# Reshaping an antibody Fv against rice protein Os08g0218700

The binder covers a patch of helices and adjoining loops, where charged side chains lie among aromatic and aliphatic ones. This surface belongs to the uncharacterized protein Os08g0218700/LOC_Os08g12160 of Oryza sativa subsp. japonica. All structures and effects here come from comparing computed models, not from measurement.

Target sequence: AKEEKPVVVLPPAAAPGEAPSADAAAFVRSCCDTALQADRDGSSFCYYHLLPYAAFFEGNQVKVAEVAATILSTNLWVYVDQLRKVQGGAGKGDPNLNACVDDFSVAAGENITREALQSLGRLAAAGNGKRSKEDLENAQKWIKGVEKPYNGGIGKASGCEIGYLFTYSDDLPAQKTLGYTFDTASSLINHIKL

Starting Fv: VH: EVQLVQSGAEVKKPGASVKVSCKASGYTFTDYYIHWVRQAPGQGLEWIGWINPNSGSTDYNEKFQGRATLTADTSTSTAYLELSSLRSEDTAVYYCARHSTIAFYWYFDYWGQGTLVTVSS VL: DIVMTQSPDSLAVSLGERATINCKSSKSVLHSENLKNYLAWYQQKPGQPPKLLIYKASTRESGVPDRFSGSGSGTDFTLTISSLQAEDVAVYYCQQYYKYPTFGQGTKVEIK

Structure prediction before any mutation:
């Protein structure tokens, strides 16, 4: 049977043309600036892409990280879907593409994603000073696993050569955004206070 | 600290080949692509190609396809550029450079000191 | 290939004054979904290799003084040195990484 996309639910985004309250927007700005302060471009991406969810956060930095992780998971799954479409079409028979589909499919795996998002949910519910170190470590392990196919340079996965995916770049639009969504989620998770 | 240290200057005649080395230290050699870029005297920068030192995979700027060969020796953390069928217009400083920390972002965060290759009859 | 064109080819600026270097790409290097520009700037002092200054069009590399700033979007980019110092005498290159890398021809900055 065909593997289905993980059930990952984002909170409602603001309607088009609807602005969040000034306090909600300022909170998102603060979280992004704190987590990505050395990377102005990354902080701007963080703010722009999380702002539609500002009403959900209610001053809780872990809810910001939870939404960022959900967006990353969605983007990663979209990327895997794009890779599979190329694999069935223009990339048919390409052993490197086959290896990349395998590696990214593992990174996007439903069970490890669900476990990580559940850990973030518990961290969000617990409040400052009562957050589980184990839950934070689970989320951090997940983020390191997600980065494995494409971060730290290259070559950690034995089969997927990222440089050769440039051949298909017009068919892989999620590829360029994946790094930004990863940086956003990773930075926010690593700034969670227990 | 990340360092890329290249072999010394070379003087070659047209039709010959040259092999330039680039020894890496201060990081895990097999985690990053190595790129090669050249600069003719008084001119700008021209990208030649990349090598994945872990897998040995390479790709090249079309201009250099068939003449340039990139290799790596993981036991010595050294990358190599070999350029064959040299012409006078190949006179340039040849640089190795390390790929950024993100595989999809093709800018170069550390550079070797450069190797001057002079091709003259 | 994406052709990168810089202007001017050289400029002379008094110490403490602003230096402005322009870079134009033949195709947009802005990713339409993430709204980020795939452009880097390098400084090359005489006898030295290039040194990364700016990536993502406007993000300074670690250790780069804040007098260096990058701006622009799409096809038109600017490197600004807000108050030129003697150590800033160099050739400056823009580079796109939207596709396989290509570089501008360089802009030489010297003291007037």
């Amino acid at each position: 049977a065909k593997e289905e996309k993980p059930v990952v639910v984002l909170p409602p985004a603001a309607a088009p043309g609807e602005a969040p309250s000034a306090d909600a927007a300022a909170f998102v700005r603060s979280c992004c600036d704190t987590a990505l302060q050395a990377d102005r471009d990354g902080s701007s991406f963080c703010y722009y892409h999380l702002l539609p969810y500002a009403a959900f956060f209610e001053g809780n930095q872990v809810k910001v990280a939870e939404v960022a992780a959900t967006i990353l998971s969605t983007n990663l799954w979209v990327y895997v879907d794009q890779l599979r479409k190329v694999q069935g079409g223009a990339g048919k028979g390409d052993p490197n593409l086959n290896a990349c589909v395998d590696d990214f499919s593992v990174a996007a795996g439903e069970n490890i994603t669900r476990e990580a998002l559940q850990s973030l949910g518990r961290l969000a519910a617990a409040g400052n000073g009562k957050r589980s170190k184990e839950d934070l470590e689970n989320a951090q392990k997940w983020i390191k696993g997600v980065e494995k196919p494409y971060n730290g340079g290259i070559g950690k996965a034995s089969g997927c050569e990222i440089g050769y995916l440039f051949t298909y770049s017009d068919d892989l639009p999620a590829q360029k955004t994946l790094g930004y969504t990863f940086d956003t989620a990773s930075s926010l998770i690593n700034h969670i206070k227990l | 600290e990340v360092q890329l240290v290249q072999s010394g200057a070379e003087v070659k005649k047209p039709g010959a080949s040259v092999k330039v080395s680039c020894k890496a230290s201060g990081y895990t050699f097999t985690d990053y692509y190595i790129h090669w870029v050249r600069q003719a005297p008084g001119q700008g920068l021209e990208w030649i190609g990349w090598i994945n030192p872990n897998s040995g995979s390479t790709d090249y700027n079309e201009k250099f396809q068939g003449r340039a060969t990139l290799t790596a020796d993981t036991s010595t953390s050294t990358a190599y550029l070999e350029l064959s069928s040299l012409r006078s217009e190949d006179t340039a400083v040849y640089y190795c450079a390390r790929h950024s920390t993100i595989a999809f972002y093709w800018y170069f965060d550390y550079w070797g000191q450069g190797t001057l290759v002079t091709v003259s009859s | 290939d994406i052709v990168m064109t810089q202007s001017p080819d050289s400029l002379a600026v008094s110490l403490g004054e602003r230096a402005t270097i322009n870079c134009k790409s033949s195709k947009s290097v802005l990713h339409s979904e993430n709204l980020k520009n795939y452009l880097a700037w390098y400084q090359q002092k005489p006898g030295q290799p290039p040194k990364l200054l700016i990536y993502k069009a406007s993000t300074r590399e670690s250790g780069v003084p804040d007098r260096f700033s990058g701006s622009g979007s799409g096809t038109d980019f600017t490197l600004t040195i807000s108050s030129l110092q003697a150590e800033d005498v160099a050739v400056y290159y823009c580079q796109q990484y939207y596709k396989y890398p290509t570089f501008g021809q360089g802009t030489k900055v010297e003291i007037k």

Binder residues are marked HC (heavy chain) or LC (light chain), and unmarked residues are the target's. Numbering runs sequentially along each chain, not by an antibody scheme. Each step is compared with the best design so far.

## Step 1: LC p.His31Glu

What does LC p.His31Glu do to the predicted strength of the complex?

Result: It strengthens it, and the replacement is kept. In CDR-L1, LC His31 rests against Lys176 and hydrogen-bonds to the Pro173 backbone. Glutamate gives up that bond but stays against Lys176. An acid could suit this neighbour, but no salt bridge appears, so the contacts leave the gain unexplained.

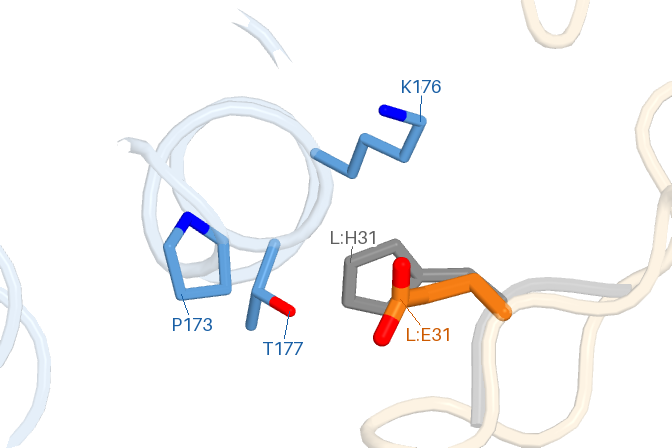
LC p.His31Glu beside Pro173, Lys176 and Thr177, with the old side chain gray, the new one orange and target residues blue. Throughout, dashed lines are the polar contacts of just the one model drawn; the text goes by what most predictions agree on, which may be fewer bonds.

## Step 2: HC p.Trp50Glu/p.Ala103Phe

What is the net effect of HC p.Trp50Glu/p.Ala103Phe on modelled binding?

Result: A large loss, so the pair is dropped. HC Trp50 in CDR-H2 lies across Glu161, Gly163 and Tyr164, while HC Ala103 in CDR-H3 touches Ile162. The variant cannot be placed reliably on the target. Trading a broad ring for an acid beside Glu161 is plausibly costly, though the bulky phenylalanine may also contribute.

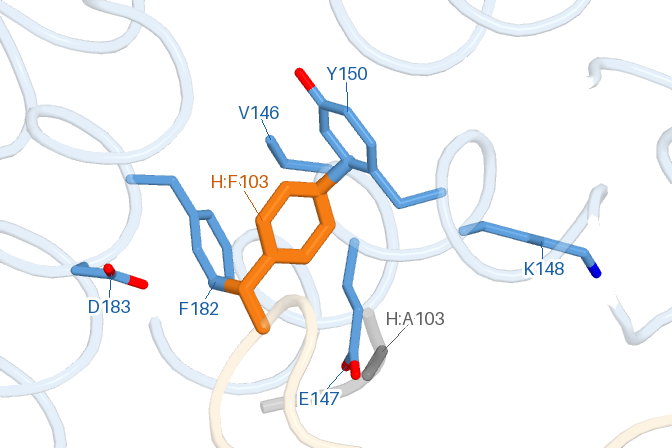
HC p.Ala103Phe near Val146, Tyr150 and Phe182, with the old binder laid onto the new pose.

## Step 3: HC p.Tyr32Met/p.Ala103Leu

Is predicted binding increased, decreased or unchanged by HC p.Tyr32Met/p.Ala103Leu?

Result: Essentially unchanged, and neither is kept. HC Met32 in CDR-H1, like the tyrosine, only grazes the loop around Ile154. HC Leu103 retains alanine's contact with Ile162 and reaches Tyr150, Asn151 and Gly152, while HC Tyr33 loses touch with Ile154. Wider contact need not mean a better interface.

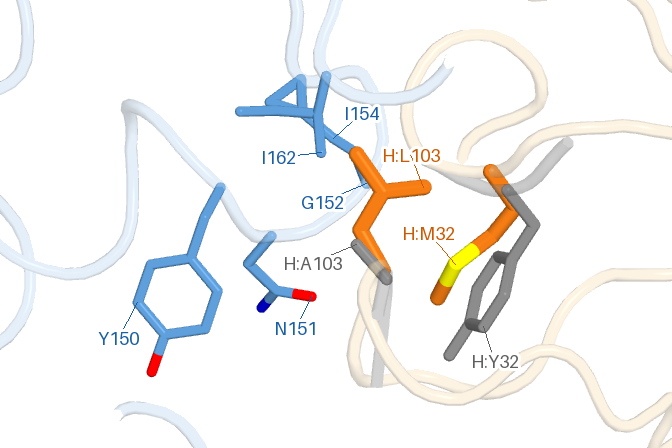
HC p.Tyr32Met/p.Ala103Leu with Tyr150, Asn151, Gly152, Ile154 and Ile162.

## Step 4: HC p.Phe104Met/LC p.Lys56Trp

What does HC p.Phe104Met/LC p.Lys56Trp do to the computed strength of the complex?

Result: It weakens it slightly, and the pair is set aside. HC Met104 meets Tyr150, Ile162 and Gln175, as phenylalanine does. In CDR-L2, LC Trp56 gains a hydrogen bond to Tyr180 but loses lysine's salt bridge to Asp39 and contact with Asp41. Flexible methionine may fit less snugly than a ring, or tryptophan may be too bulky; this step cannot separate the two.

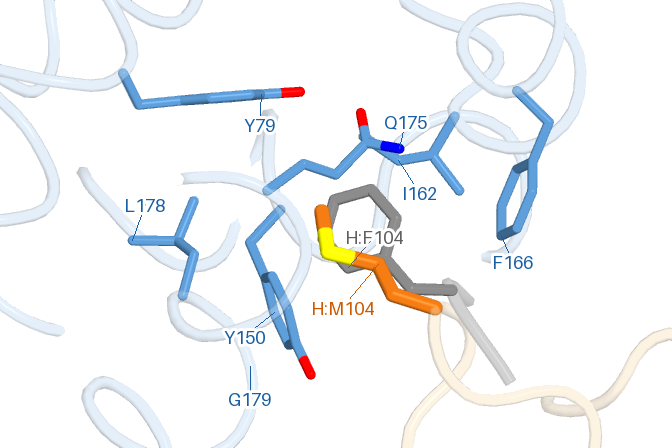
HC p.Phe104Met among Tyr150, Ile162, Phe166 and Gln175.

## Step 5: HC p.Ser57His/p.Ala103Ile

What net change in binding is expected from HC p.Ser57His/p.Ala103Ile?

Result: A gain, and both carry forward. HC His57 preserves serine's hydrogen bond to Glu161 and its contacts with Glu161 and Tyr164. HC Ile103 touches Ile154 as well as Ile162. Burying more nonpolar surface may help, but neither replacement is tested alone.

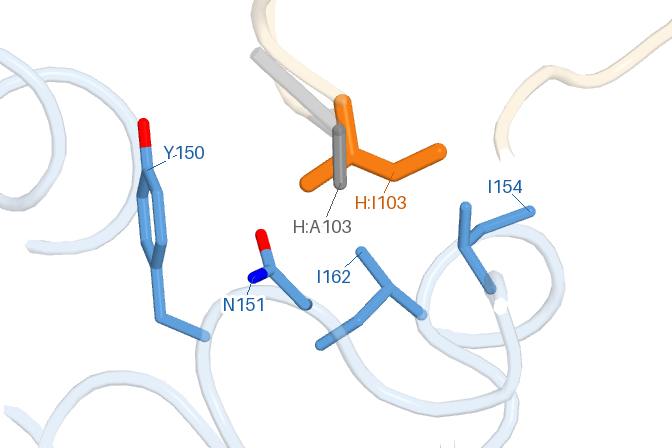
HC p.Ala103Ile with Tyr150, Asn151, Ile154 and Ile162.

## Step 6: LC p.Glu31Ile

Does LC p.Glu31Ile leave modelled binding higher, lower or unchanged?

Result: About unchanged, so glutamate stays. Isoleucine also lies against Lys176 and adds Thr177, while LC Asn34 loses contact with Phe45 and Thr177. Since an uncharged residue does as well, charge attraction is unlikely to be the whole explanation for step 1.

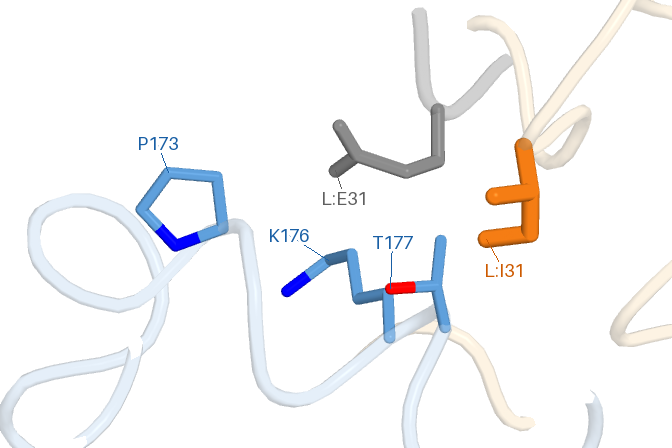
LC p.Glu31Ile beside Pro173, Lys176 and Thr177.

## Step 7: LC p.Lys56Val

How does LC p.Lys56Val affect the predicted strength of the complex?

Result: It strengthens it, and valine is kept. In the best design so far, LC Lys56 touches Asp41 and Tyr180 but no longer pairs with Asp39. Valine touches only Asp41, and elsewhere HC Phe104 gains contact with Gly179. A compact side chain may be easier to accommodate here than a long one with an unpaired charge.

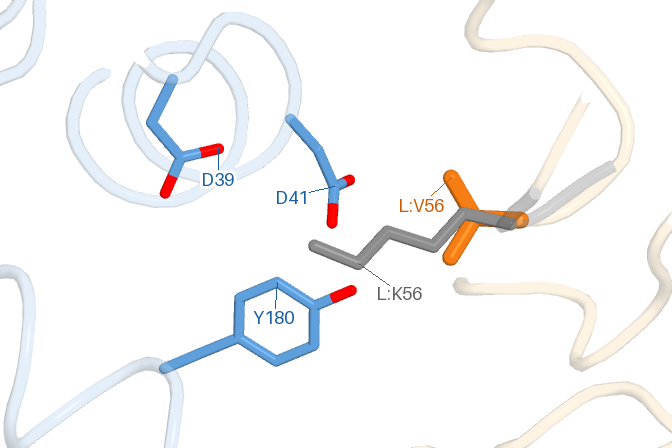
LC p.Lys56Val with Asp39, Asp41 and Tyr180.

## Step 8: HC p.Ile102Asn

What is the net effect of HC p.Ile102Asn on computed binding?

Result: None of note, so it is not adopted. HC Ile102 in CDR-H3 merely brushes Asp183, and asparagine brushes Gly179 and Asp183. Neither seems to supply much grip.

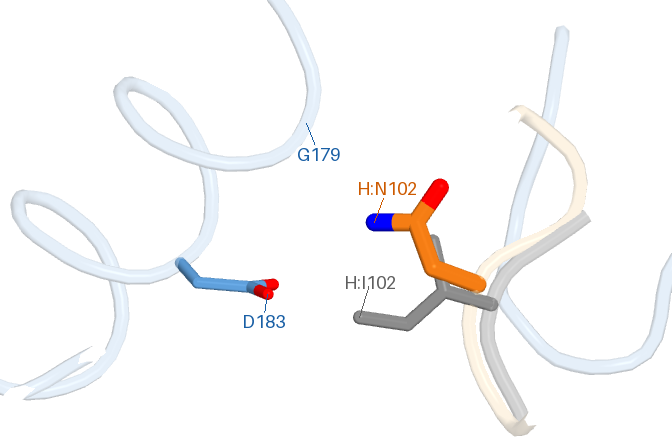
HC p.Ile102Asn near Gly179 and Asp183.

## Step 9: LC p.Arg60Tyr

With LC p.Arg60Tyr, is expected binding increased, decreased or unchanged?

Result: Roughly unchanged, and arginine remains. LC Arg60 hydrogen-bonds through its backbone to Arg40, but also brings like charges together. Tyrosine makes no lasting target contact. Losing the bond may offset relief from repulsion, or both may matter little.

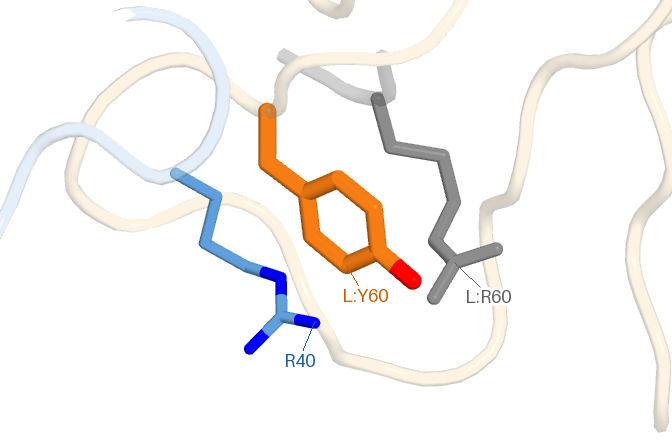
LC p.Arg60Tyr near Arg40.

## Step 10: LC p.Lys99Tyr

What does LC p.Lys99Tyr do to the modelled strength of the complex?

Result: It weakens it, so lysine stays. LC Lys99 in CDR-L3 forms a salt bridge with Asp170, whereas tyrosine only skims Phe166 and Asp170. Lys176 also loses its contact with LC Glu31 and its backbone hydrogen bond with LC Tyr38. The charge pair probably helps seat this part of the light chain.

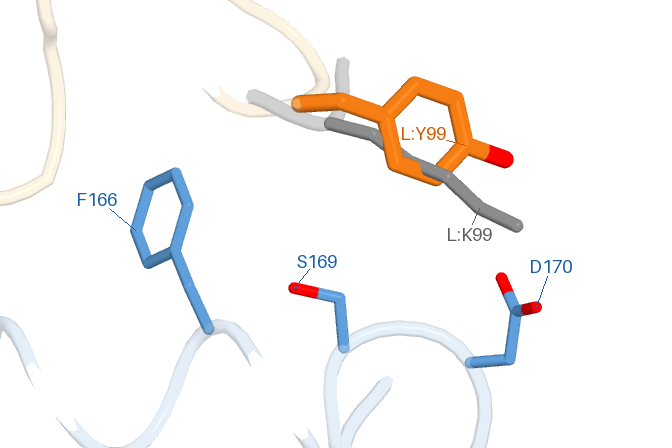
LC p.Lys99Tyr with Phe166, Ser169 and Asp170.

## Step 11: HC p.Ile102Ser

What net effect on binding is predicted for HC p.Ile102Ser?

Result: A slight gain, and serine carries forward. Isoleucine's faint touch on Asp183 disappears with no steady contact in its place, while LC Tyr100 gains a hydrogen bond to the Gly163 backbone. The benefit looks indirect. Because asparagine makes no difference here, small size may matter more than polarity.

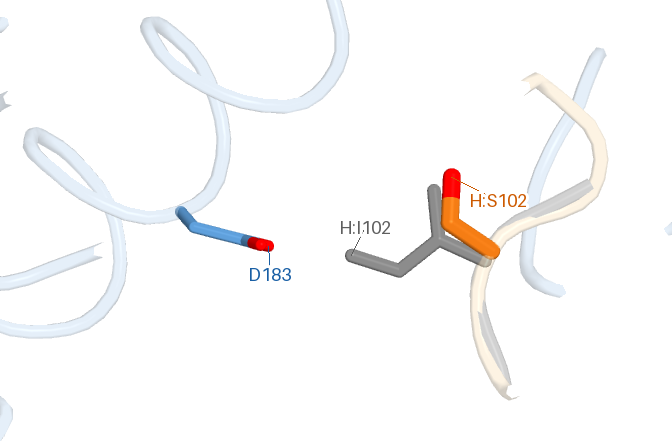
HC p.Ile102Ser near Asp183.

## Step 12: HC p.Asn54Leu/p.Trp106Leu

Does computed binding rise, fall or hold with HC p.Asn54Leu/p.Trp106Leu?

Result: It holds about level, and neither is kept. HC Leu54 settles against Lys156, which asparagine only grazes. HC Leu106 keeps tryptophan's contact with Phe166 but not with Gly163. A gain and a loss may cancel, or both replacements may be neutral.

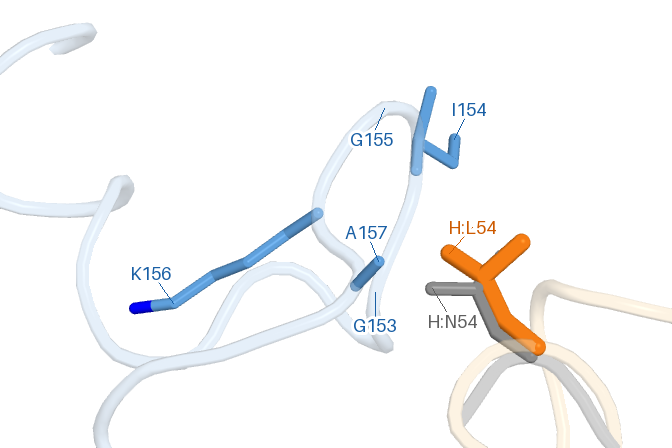
HC p.Asn54Leu beside the target loop from Gly153 to Ala157.

## Step 13: HC p.Ser55Arg/p.His57Arg

What does HC p.Ser55Arg/p.His57Arg do to the expected strength of the complex?

Result: Nothing notable, so the pair is left out. HC Ser55 and HC His57 already hydrogen-bond to Glu161. The arginines form salt bridges with it and bond to the nearby target backbone. The cost of ordering long, charged side chains and stripping away their water may absorb any benefit.

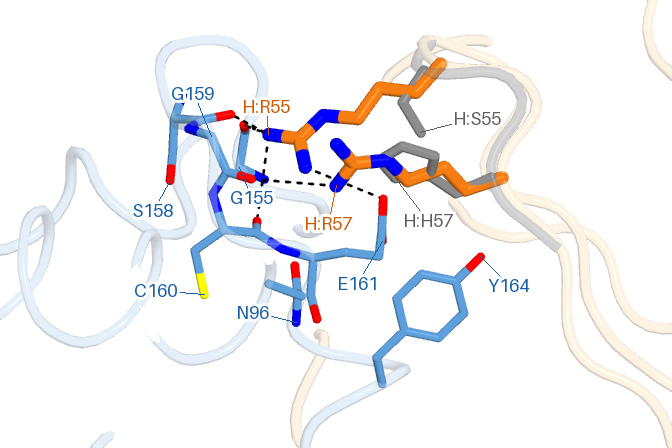
HC p.Ser55Arg/p.His57Arg with Gly155, Ser158, Gly159, Cys160, Glu161 and Tyr164.

## Step 14: HC p.Thr30Ser

What is the net effect of HC p.Thr30Ser on modelled binding?

Result: No appreciable effect, and threonine stays. HC Thr30 in CDR-H1 has no stable target contact, and serine only skirts Ile154, Gly155 and Lys156. Removing a methyl group at the rim apparently matters little.

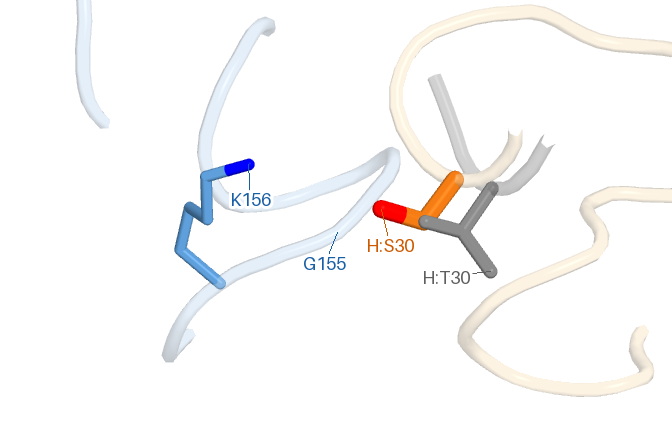
HC p.Thr30Ser near Gly155 and Lys156.

## Which design comes out best?

The best design combines HC p.Ser57His/p.Ile102Ser/p.Ala103Ile with LC p.His31Glu/p.Lys56Val. Its predicted binding is far better than that of the start, and its interface is modelled with confidence.

Final Fv: VH: EVQLVQSGAEVKKPGASVKVSCKASGYTFTDYYIHWVRQAPGQGLEWIGWINPNSGHTDYNEKFQGRATLTADTSTSTAYLELSSLRSEDTAVYYCARHSTSIFYWYFDYWGQGTLVTVSS VL: DIVMTQSPDSLAVSLGERATINCKSSKSVLESENLKNYLAWYQQKPGQPPKLLIYVASTRESGVPDRFSGSGSGTDFTLTISSLQAEDVAVYYCQQYYKYPTFGQGTKVEIK

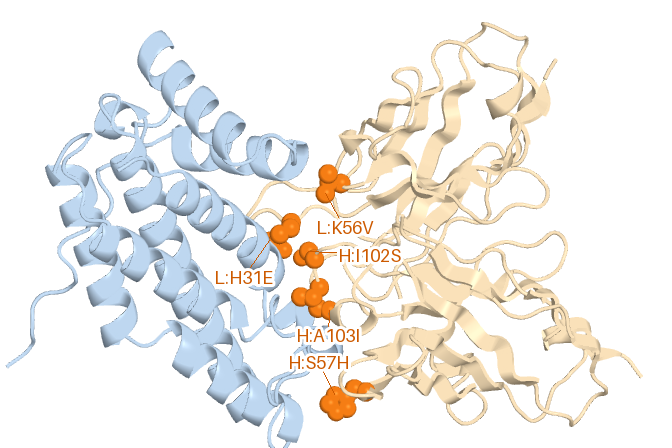
The whole final complex, with the target pale blue, the binder pale orange and side chains that differ from the start as orange spheres.

## What does this target want from a binder?

The predictions favor aromatic rings and hydrogen-bond donors around Glu161, Gly163 and Tyr164. HC Tyr33 and HC Trp50 cover this stretch, while HC Asn52, HC Ser55 and HC His57 bond to Glu161. Nonpolar HC Ile103 and HC Phe104 suit Tyr150 and Ile162, and HC Trp106 and LC Tyr100 cover Phe166.

On the light-chain side, the favored design pairs positive LC Lys99 with Asp170 and LC Lys36 with Asp41, and holds Lys176 with LC Tyr38 and LC Tyr98. Glutamate and isoleucine serve about equally at LC position 31. Compact residues are preferred at LC position 56 (valine) and, slightly, at HC position 102 (serine).

The models argue against giving up the Asp170 salt bridge. They also caution against an acid at HC position 50, phenylalanine at HC position 103 and, more mildly, methionine at HC position 104 or tryptophan at LC position 56, although each is seen only in a paired replacement. Arginines around the already bonded Glu161 bring no predicted advantage.